Scientist: How does a nanobody grip a patch of strands and loops where greasy side chains, charged groups and exposed backbone lie side by side? That is the problem posed by this DUF4232 domain-containing protein from Jatrophihabitans sp.

Target: MSRVSGCATSALTVAALRGSGAAGHQYAFLQFTNKSAKQCSLTGFPGVQLLRGGVLLGKPAARANKPATTVQLAPGRSATARLVGDSTCNAEKSDSIQIYPPNRTEKVVVPLSIRGCPLTIDPVIPS

Starting nanobody: EVQLVESGGGLVQAGGSLRLSCVASGITIRSRLMAWYRQPPGNERDWVATIFLSYTDYADSVKGRFTVSRDNAKNTLYLQMNSLEPEDTATYYCWDQEYEIWGQGTLVTVSS

Predicted starting complex, target first:
């Protein structure tokens, strides 16, 4: 059987969608879509850092205490990771988010407006 | 025109069950982030449940009793409500994140 390679950042379309939830908390969903013609995989936790005006806002998201999983992505398929935090701190809001796909050093920056409070990132799961 | 239309509300005794429906038109619900909220009489609108792809999440007060789901073929979002309590009495609304629109609501009254 041939081995499935990890998805390069350039093989992915990356999006962040602000979610809804309980008062006092903020949620976002990071979506990773394989835009290449080959199957690839994602394993574990995205790296996440909020930005405002191109400057780092707050700390990198901490990893949730959940086991990493591997998601196999055929062309056009997606994986999702949830970002969760408290929204009651007095930090400024971000205008964008810097995202490293799991196990990658190449980043993508996309729009996301949430408070720069401490955040936790879940591992990817199938979409 | 994008519309969300809720239905399935009514009067039910405590301990009973109801299934609410939210039929969408003008959008396809398949990959959208959507939610249920409720507004008890004289109170603010409270979050109940969220669905996005395979991800679901619930307010603590309804966990284990309510289940959100969707049927992509019918373009319909559901809220299955079990073990209903009088404090679940509210007008229930579905909501779409992208357009930030609400339906008209469907009233659920839970009597003791």

Colleague: It has to cover the nonpolar surface while giving partners to the polar groups it buries. All the structures and changes in binding I describe are predictions, not measurements. Numbering runs sequentially along each chain, without an antibody scheme. At the start, the binder's L33, F52 and Y55 gather around target F29, while its framework W47 lies against target G21 and A22.

Scientist: What does L53I/Y55G in CDR2 do?

Colleague: The mutant ranks worse. Binder L53 originally rests against target S127, and Y55 contacts target F29 and hydrogen-bonds to R82. The mutant cannot be placed reliably. Glycine removes a whole aromatic side chain, but the two mutations' effects cannot be separated.

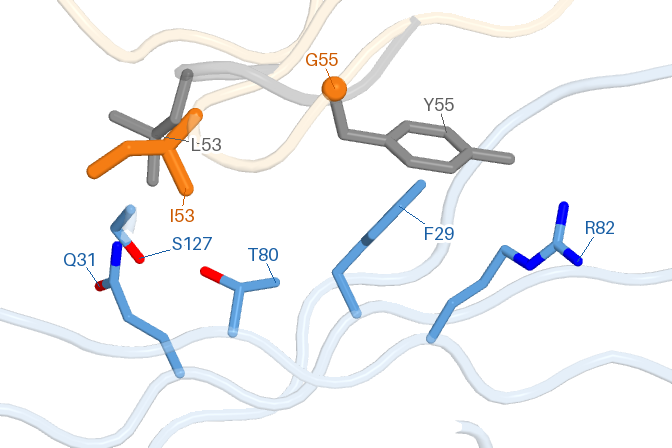
L53I/Y55G overlaid on the earlier pose near target F29, R82 and S127, with old side chains gray, new ones orange and target residues blue. Here and below, any dashes link polar atoms that lie close in one sampled model; a bond that most other predictions lack is treated as absent in the text.

Scientist: And L33K/A35H in CDR1?

Colleague: The predicted effect is negative. Binder L33 covers target G19 and F29, while A35 only grazes target S20. The new arrangement is uncertain. A charge beside a nonpolar ring could be costly, as could histidine's extra bulk.

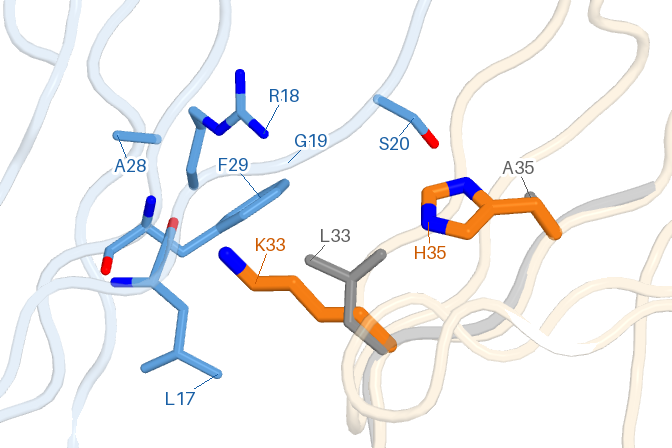
L33K/A35H overlaid on the earlier pose near target G19, S20 and F29.

Scientist: How about S31R/Y55L?

Colleague: It ranks worse than the start. Binder S31, in CDR1, has no stable contact to lose, whereas leucine at 55 gives up the ring and hydroxyl beside target F29 and R82. With no dependable model of the complex, either mutation could be responsible.

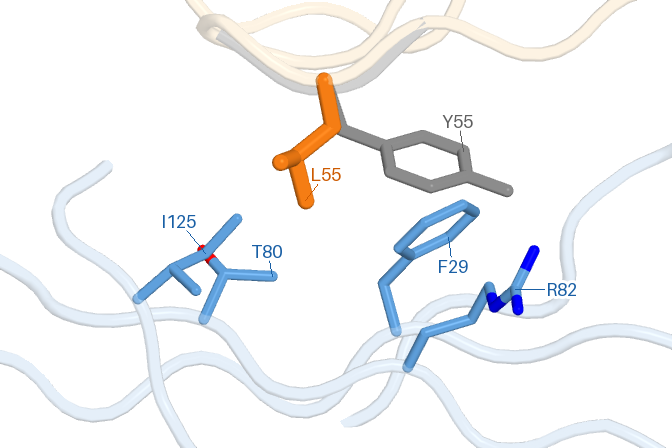
Y55L overlaid on the earlier pose near target F29, T80 and R82.

Scientist: What about L53N alone?

Colleague: That ranks worse too. Leucine's contact is with target S127, and where asparagine would sit is unresolved. The two are similar in size, so I infer that nonpolar character helps here.

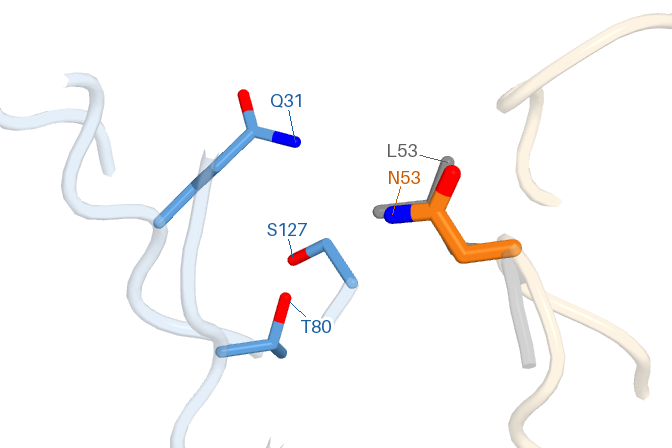
L53N overlaid on the earlier pose near target Q31, T80 and S127.

Scientist: What happens with T50H in CDR2?

Colleague: The predicted effect is positive, and this becomes the best design so far. Histidine keeps threonine's hydrogen bond to the target's S20 backbone and also reaches target Y27, so a polar ring seems to do two jobs. Nearby, binder L53 gains contact with target T80. Binder Y55 meets target D122 and shifts its hydrogen bond from the side chain of target R82 to its backbone.

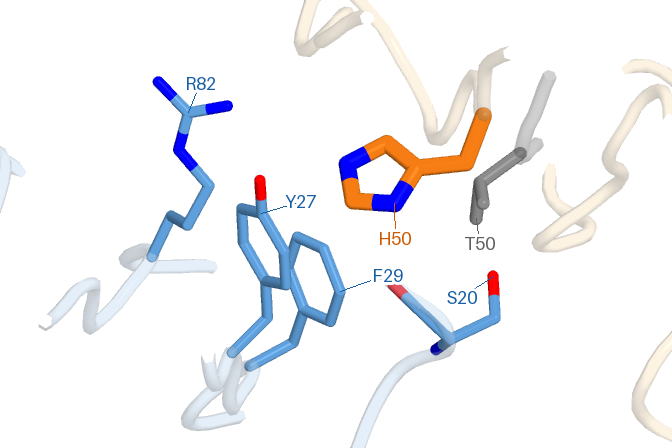
T50H with target S20, Y27, F29 and R82.

Scientist: With H50 in place, what does F52L/Q97Y do?

Colleague: It ranks far worse. Binder F52, in CDR2, lies against target F29, and Q97, in CDR3, hydrogen-bonds to the target backbone at R18 and S20. No trustworthy placement emerges for the mutant. Losing the ring, replacing the slim amide with a bulky tyrosine, or both could explain it.

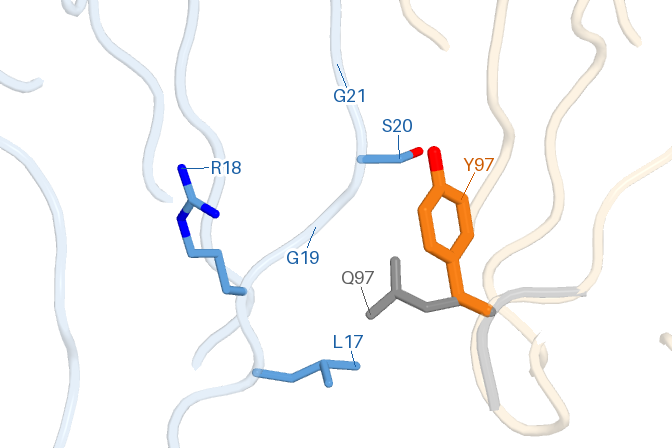
Q97Y overlaid on the earlier pose near target R18, G19 and S20.

Scientist: And S31G?

Colleague: Its predicted effect is negative. Serine only brushes target S127, and glycine makes no lasting contact. Elsewhere, binder L33, F52 and Q97 gain contact with target L17, but Y55 leaves target D122, and hydrogen bonds from binder T56 to target R82 and binder Q97 to target R18 disappear. Glycine may loosen CDR1 and shift the fit.

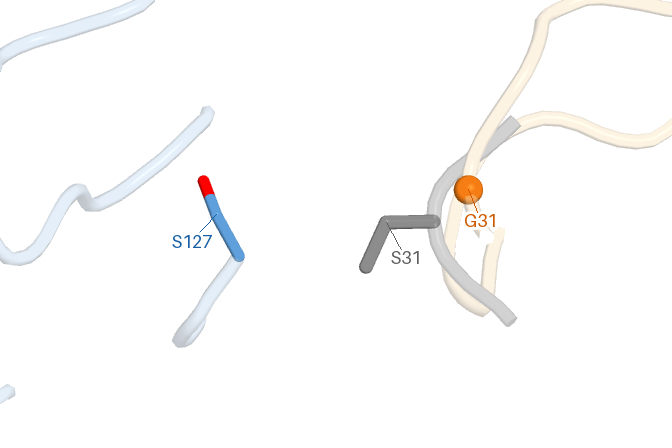
S31G with target S127.

Scientist: How does L33F/T56S fare?

Colleague: It ranks better, so both mutations carry forward. In this background, binder L33 touches just target F29, whereas phenylalanine spans G19, S20 and F29. A flat ring plausibly suits the open surface over a glycine. In CDR2, T56's backbone hydrogen bond to target R82 dwindles to a glancing contact with serine, while binder Q97 gains a hydrogen bond to target S20. The contacts point toward F33, but neither mutation is tested alone.

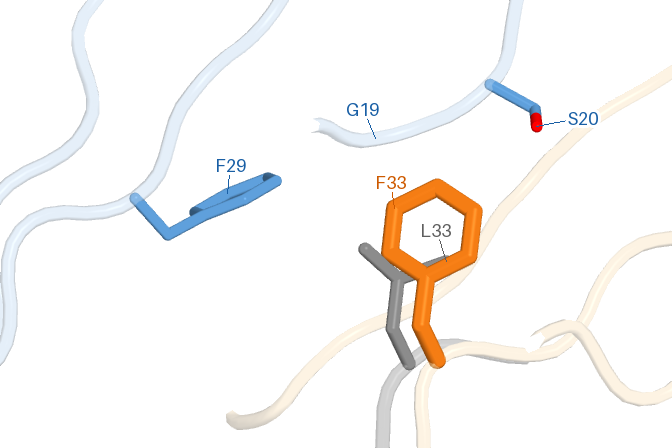
L33F with target G19, S20 and F29.

Scientist: What does Y55V do to that design?

Colleague: The predicted effect is strongly negative. The tyrosine now nestles against target F29, R82 and I125 and hydrogen-bonds to the R82 backbone. The mutant's position is uncertain, but valine is probably too short to span those residues, and its side chain cannot hydrogen-bond.

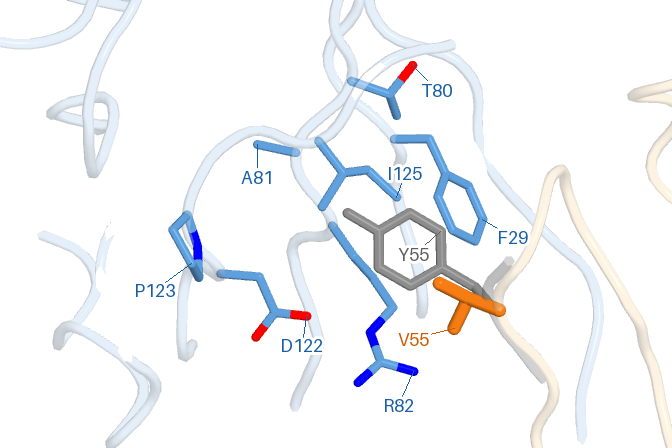
Y55V overlaid on the earlier pose near target F29, R82 and I125.

Scientist: And F33P?

Colleague: This mutant ranks far worse. It loses the ring covering target G19, S20 and F29, and has no reliable docking arrangement. Proline also lacks a backbone NH and may distort the binder locally.

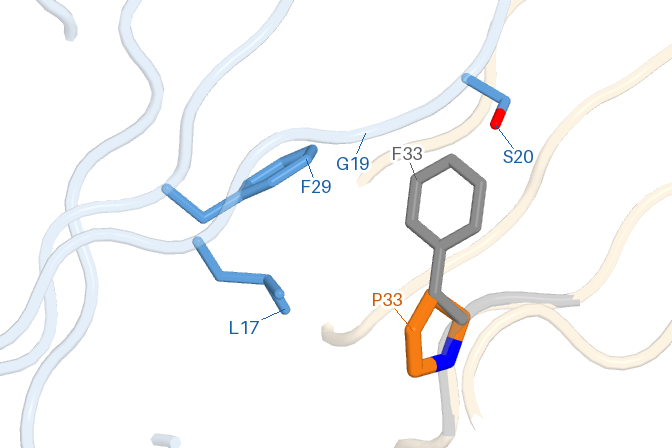
F33P overlaid on the earlier pose near target G19, S20 and F29.

Scientist: What about Y55K?

Colleague: It ranks far below the best design so far. Tyrosine's contacts with target F29, R82 and I125 have no clear replacement, since the complex is poorly defined. Lysine has length but no flat face, and its charge may be unwelcome beside R82.

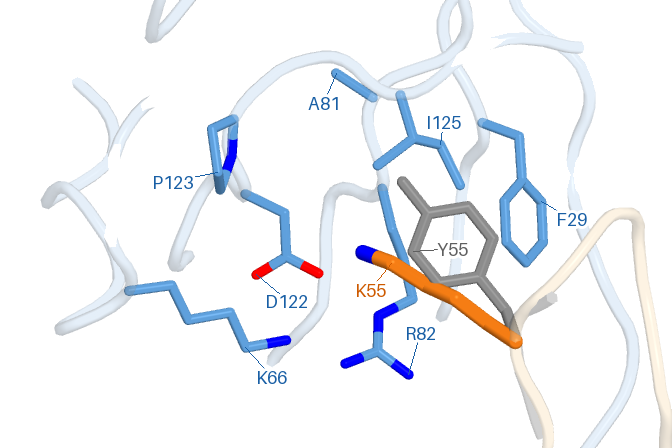
Y55K overlaid on the earlier pose near target F29, R82, D122 and I125.

Scientist: How does F33S compare?

Colleague: The predicted effect is large and negative. Serine is probably too small and polar to cover target G19, S20 and F29, though its contacts cannot be assigned. Since it imposes none of proline's backbone constraints, the missing nonpolar bulk is the simplest explanation for both mutants.

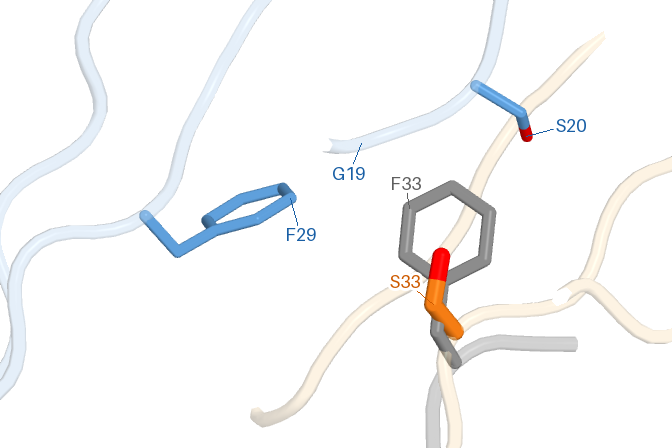
F33S with target G19, S20 and F29.

Scientist: What comes of H50M?

Colleague: It ranks much worse. Methionine finds target F29 but gives up both the hydrogen bond to the S20 backbone and the contact with Y27. Threonine and histidine each make that bond, which suggests that greasy contact alone is a poor substitute here.

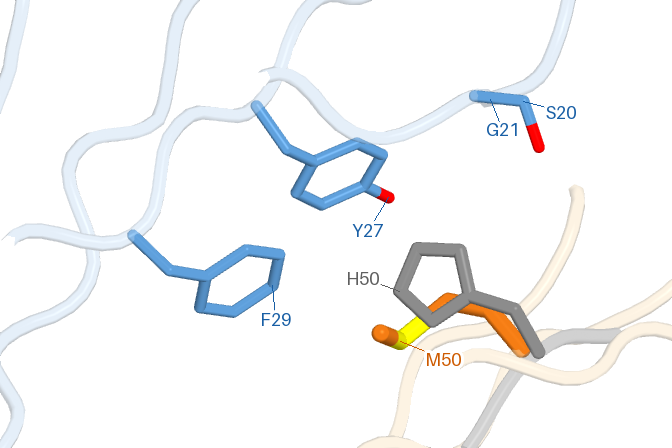
H50M with target S20, Y27 and F29.

Scientist: And S54R in CDR2?

Colleague: That ranks better and becomes the best design so far. Serine only skims target I125, whereas arginine lies along I125 and P126 and hydrogen-bonds to the P126 backbone. Its long chain and polar tip appear to suit the target's C-terminal stretch, with no salt bridge involved. Binder F52 also picks up target L17, and binder Y55 settles against target T80, hydrogen-bonding to its backbone.

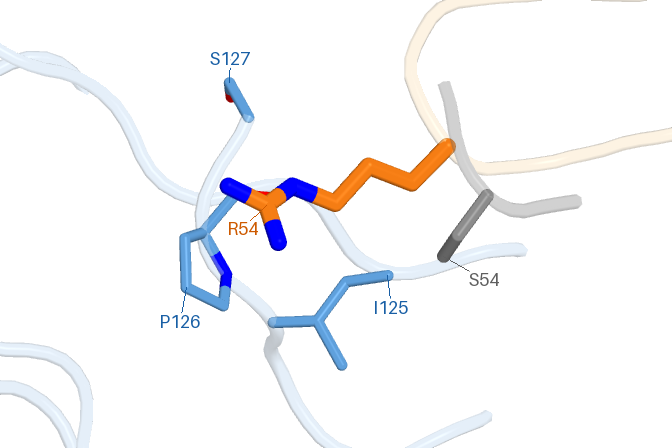
S54R with target I125, P126 and S127.

Scientist: With R54 kept, what does Y55L do by itself?

Colleague: Its predicted effect is strongly negative. Leucine still touches target F29, R82 and I125, but loses the T80 contact and the hydrogen bonds to the T80 and R82 backbone. New bonds from binder R54 to target S127 and binder S56 to target R82 do not compensate. Because much of the packing survives, tyrosine's reach and hydrogen bonding look important.

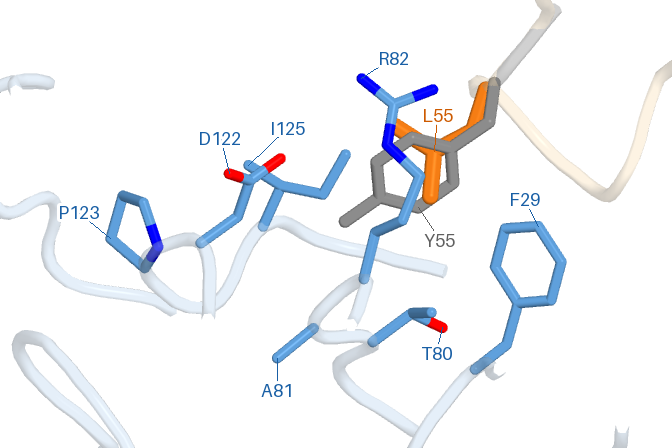
Y55L with target F29, T80, R82 and I125.

Scientist: And Y55R?

Colleague: It also ranks far worse. No convincing fit replaces tyrosine's hold on target F29, T80, R82 and I125. Arginine can donate hydrogen bonds, so that ability alone seems insufficient. Its shape differs, and target R82 may repel it.

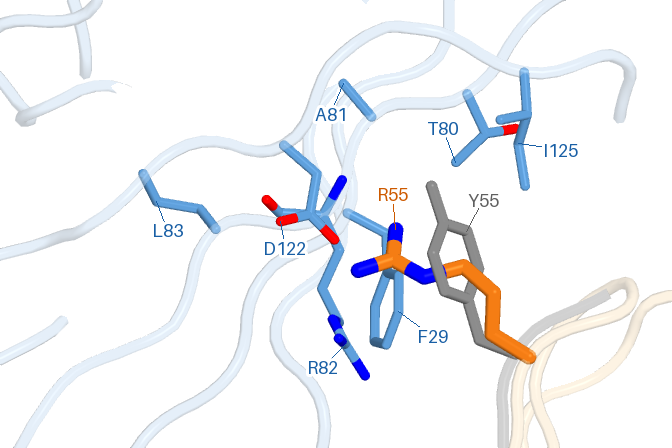
Y55R overlaid on the earlier pose near target F29, T80, R82 and I125.

Scientist: What is the effect of F52P/Q97R?

Colleague: It is predicted to be strongly negative. Binder F52 contacts target L17 and F29, while binder Q97 bonds to the target's R18 and S20 backbone and the S20 side chain. The mutant's geometry is unresolved. Proline could bend CDR2 and arginine could overshoot glutamine's partners, but their shares are unknown.

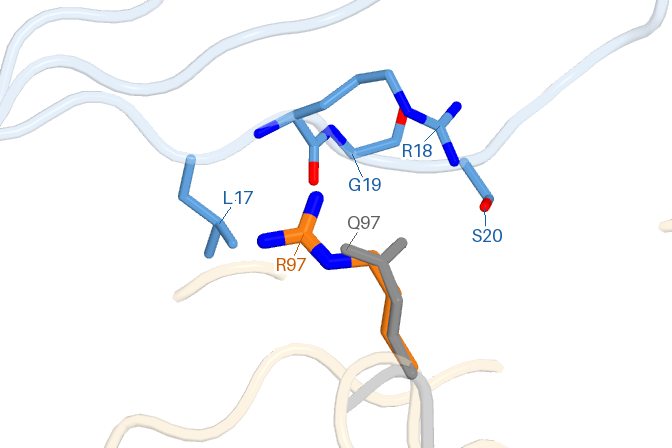
Q97R overlaid on the earlier pose near target R18, G19 and S20.

Scientist: What about F52V?

Colleague: The mutant ranks far worse, this time with position 52 isolated. Although it cannot be positioned with confidence, valine presumably falls short of bridging target L17 and F29 as the ring does. Being hydrophobic is apparently not enough.

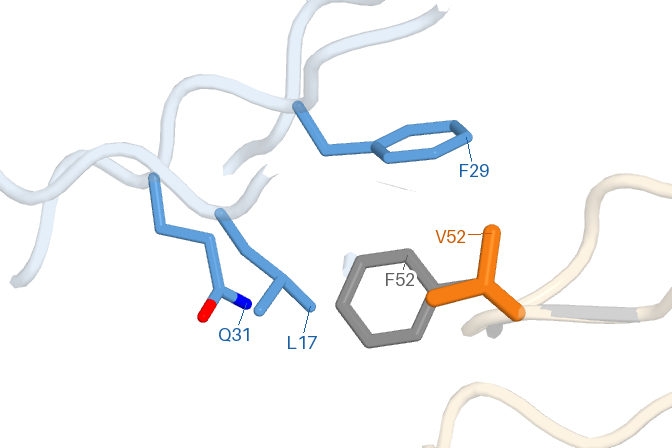
F52V overlaid on the earlier pose near target L17, F29 and Q31.

Scientist: And D57A in CDR2?

Colleague: The predicted effect is sharply negative. Binder D57 forms a salt bridge with target R82 in the starting design, but by now it leans on target Y27 and hydrogen-bonds to it. Alanine leaves the binding arrangement uncertain, probably because it removes that polar partner.

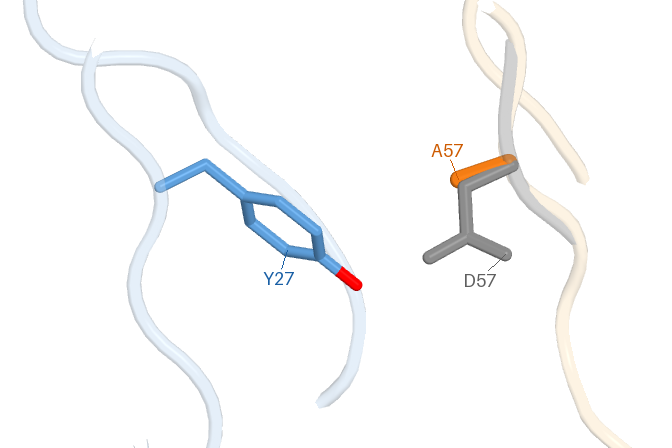
D57A overlaid on the earlier pose near target Y27.

Scientist: Which design comes out best overall?

Colleague: The one carrying L33F/T50H/S54R/T56S. It ranks far better than the start, and its interface is predicted with confidence.

Final nanobody: EVQLVESGGGLVQAGGSLRLSCVASGITIRSRFMAWYRQPPGNERDWVAHIFLRYSDYADSVKGRFTVSRDNAKNTLYLQMNSLEPEDTATYYCWDQEYEIWGQGTLVTVSS

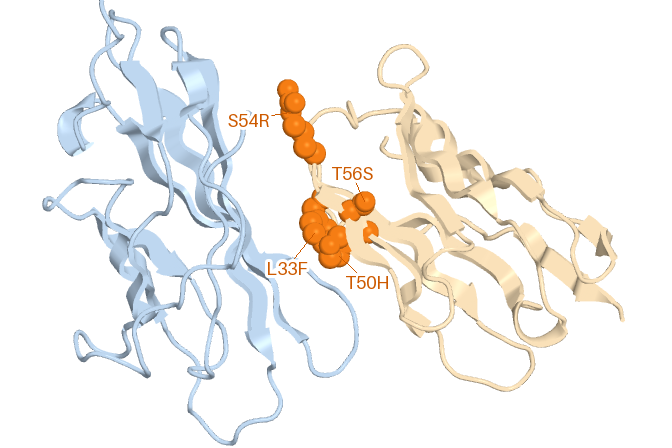
The whole final complex, with the target pale blue, the binder pale orange and the side chains of L33F/T50H/S54R/T56S as orange spheres.

Scientist: So what does this target want from a binder?

Colleague: The predictions favor aromatic rings around target F29, supplied by binder F33, F52 and Y55, surrounded by hydrogen bonds to exposed target backbone. Tyrosine at 55 serves both purposes, bonding to target T80 and R82. Histidine at 50 bonds to target S20 while touching Y27, aspartate at 57 gives that same Y27 a polar partner, and arginine at 54 reaches target P126. Leucine is preferred to asparagine at 53. Binder Q97 bonds to target R18 and S20, though it is only ever mutated alongside position 52, and binder W47 and W95 make contacts whose importance is untested.

The predictions argue against trading the rings at 33, 52 and 55 for smaller side chains, putting a positive charge at 55, removing the hydrogen-bonding groups at 50 or 57, or introducing glycine at 31.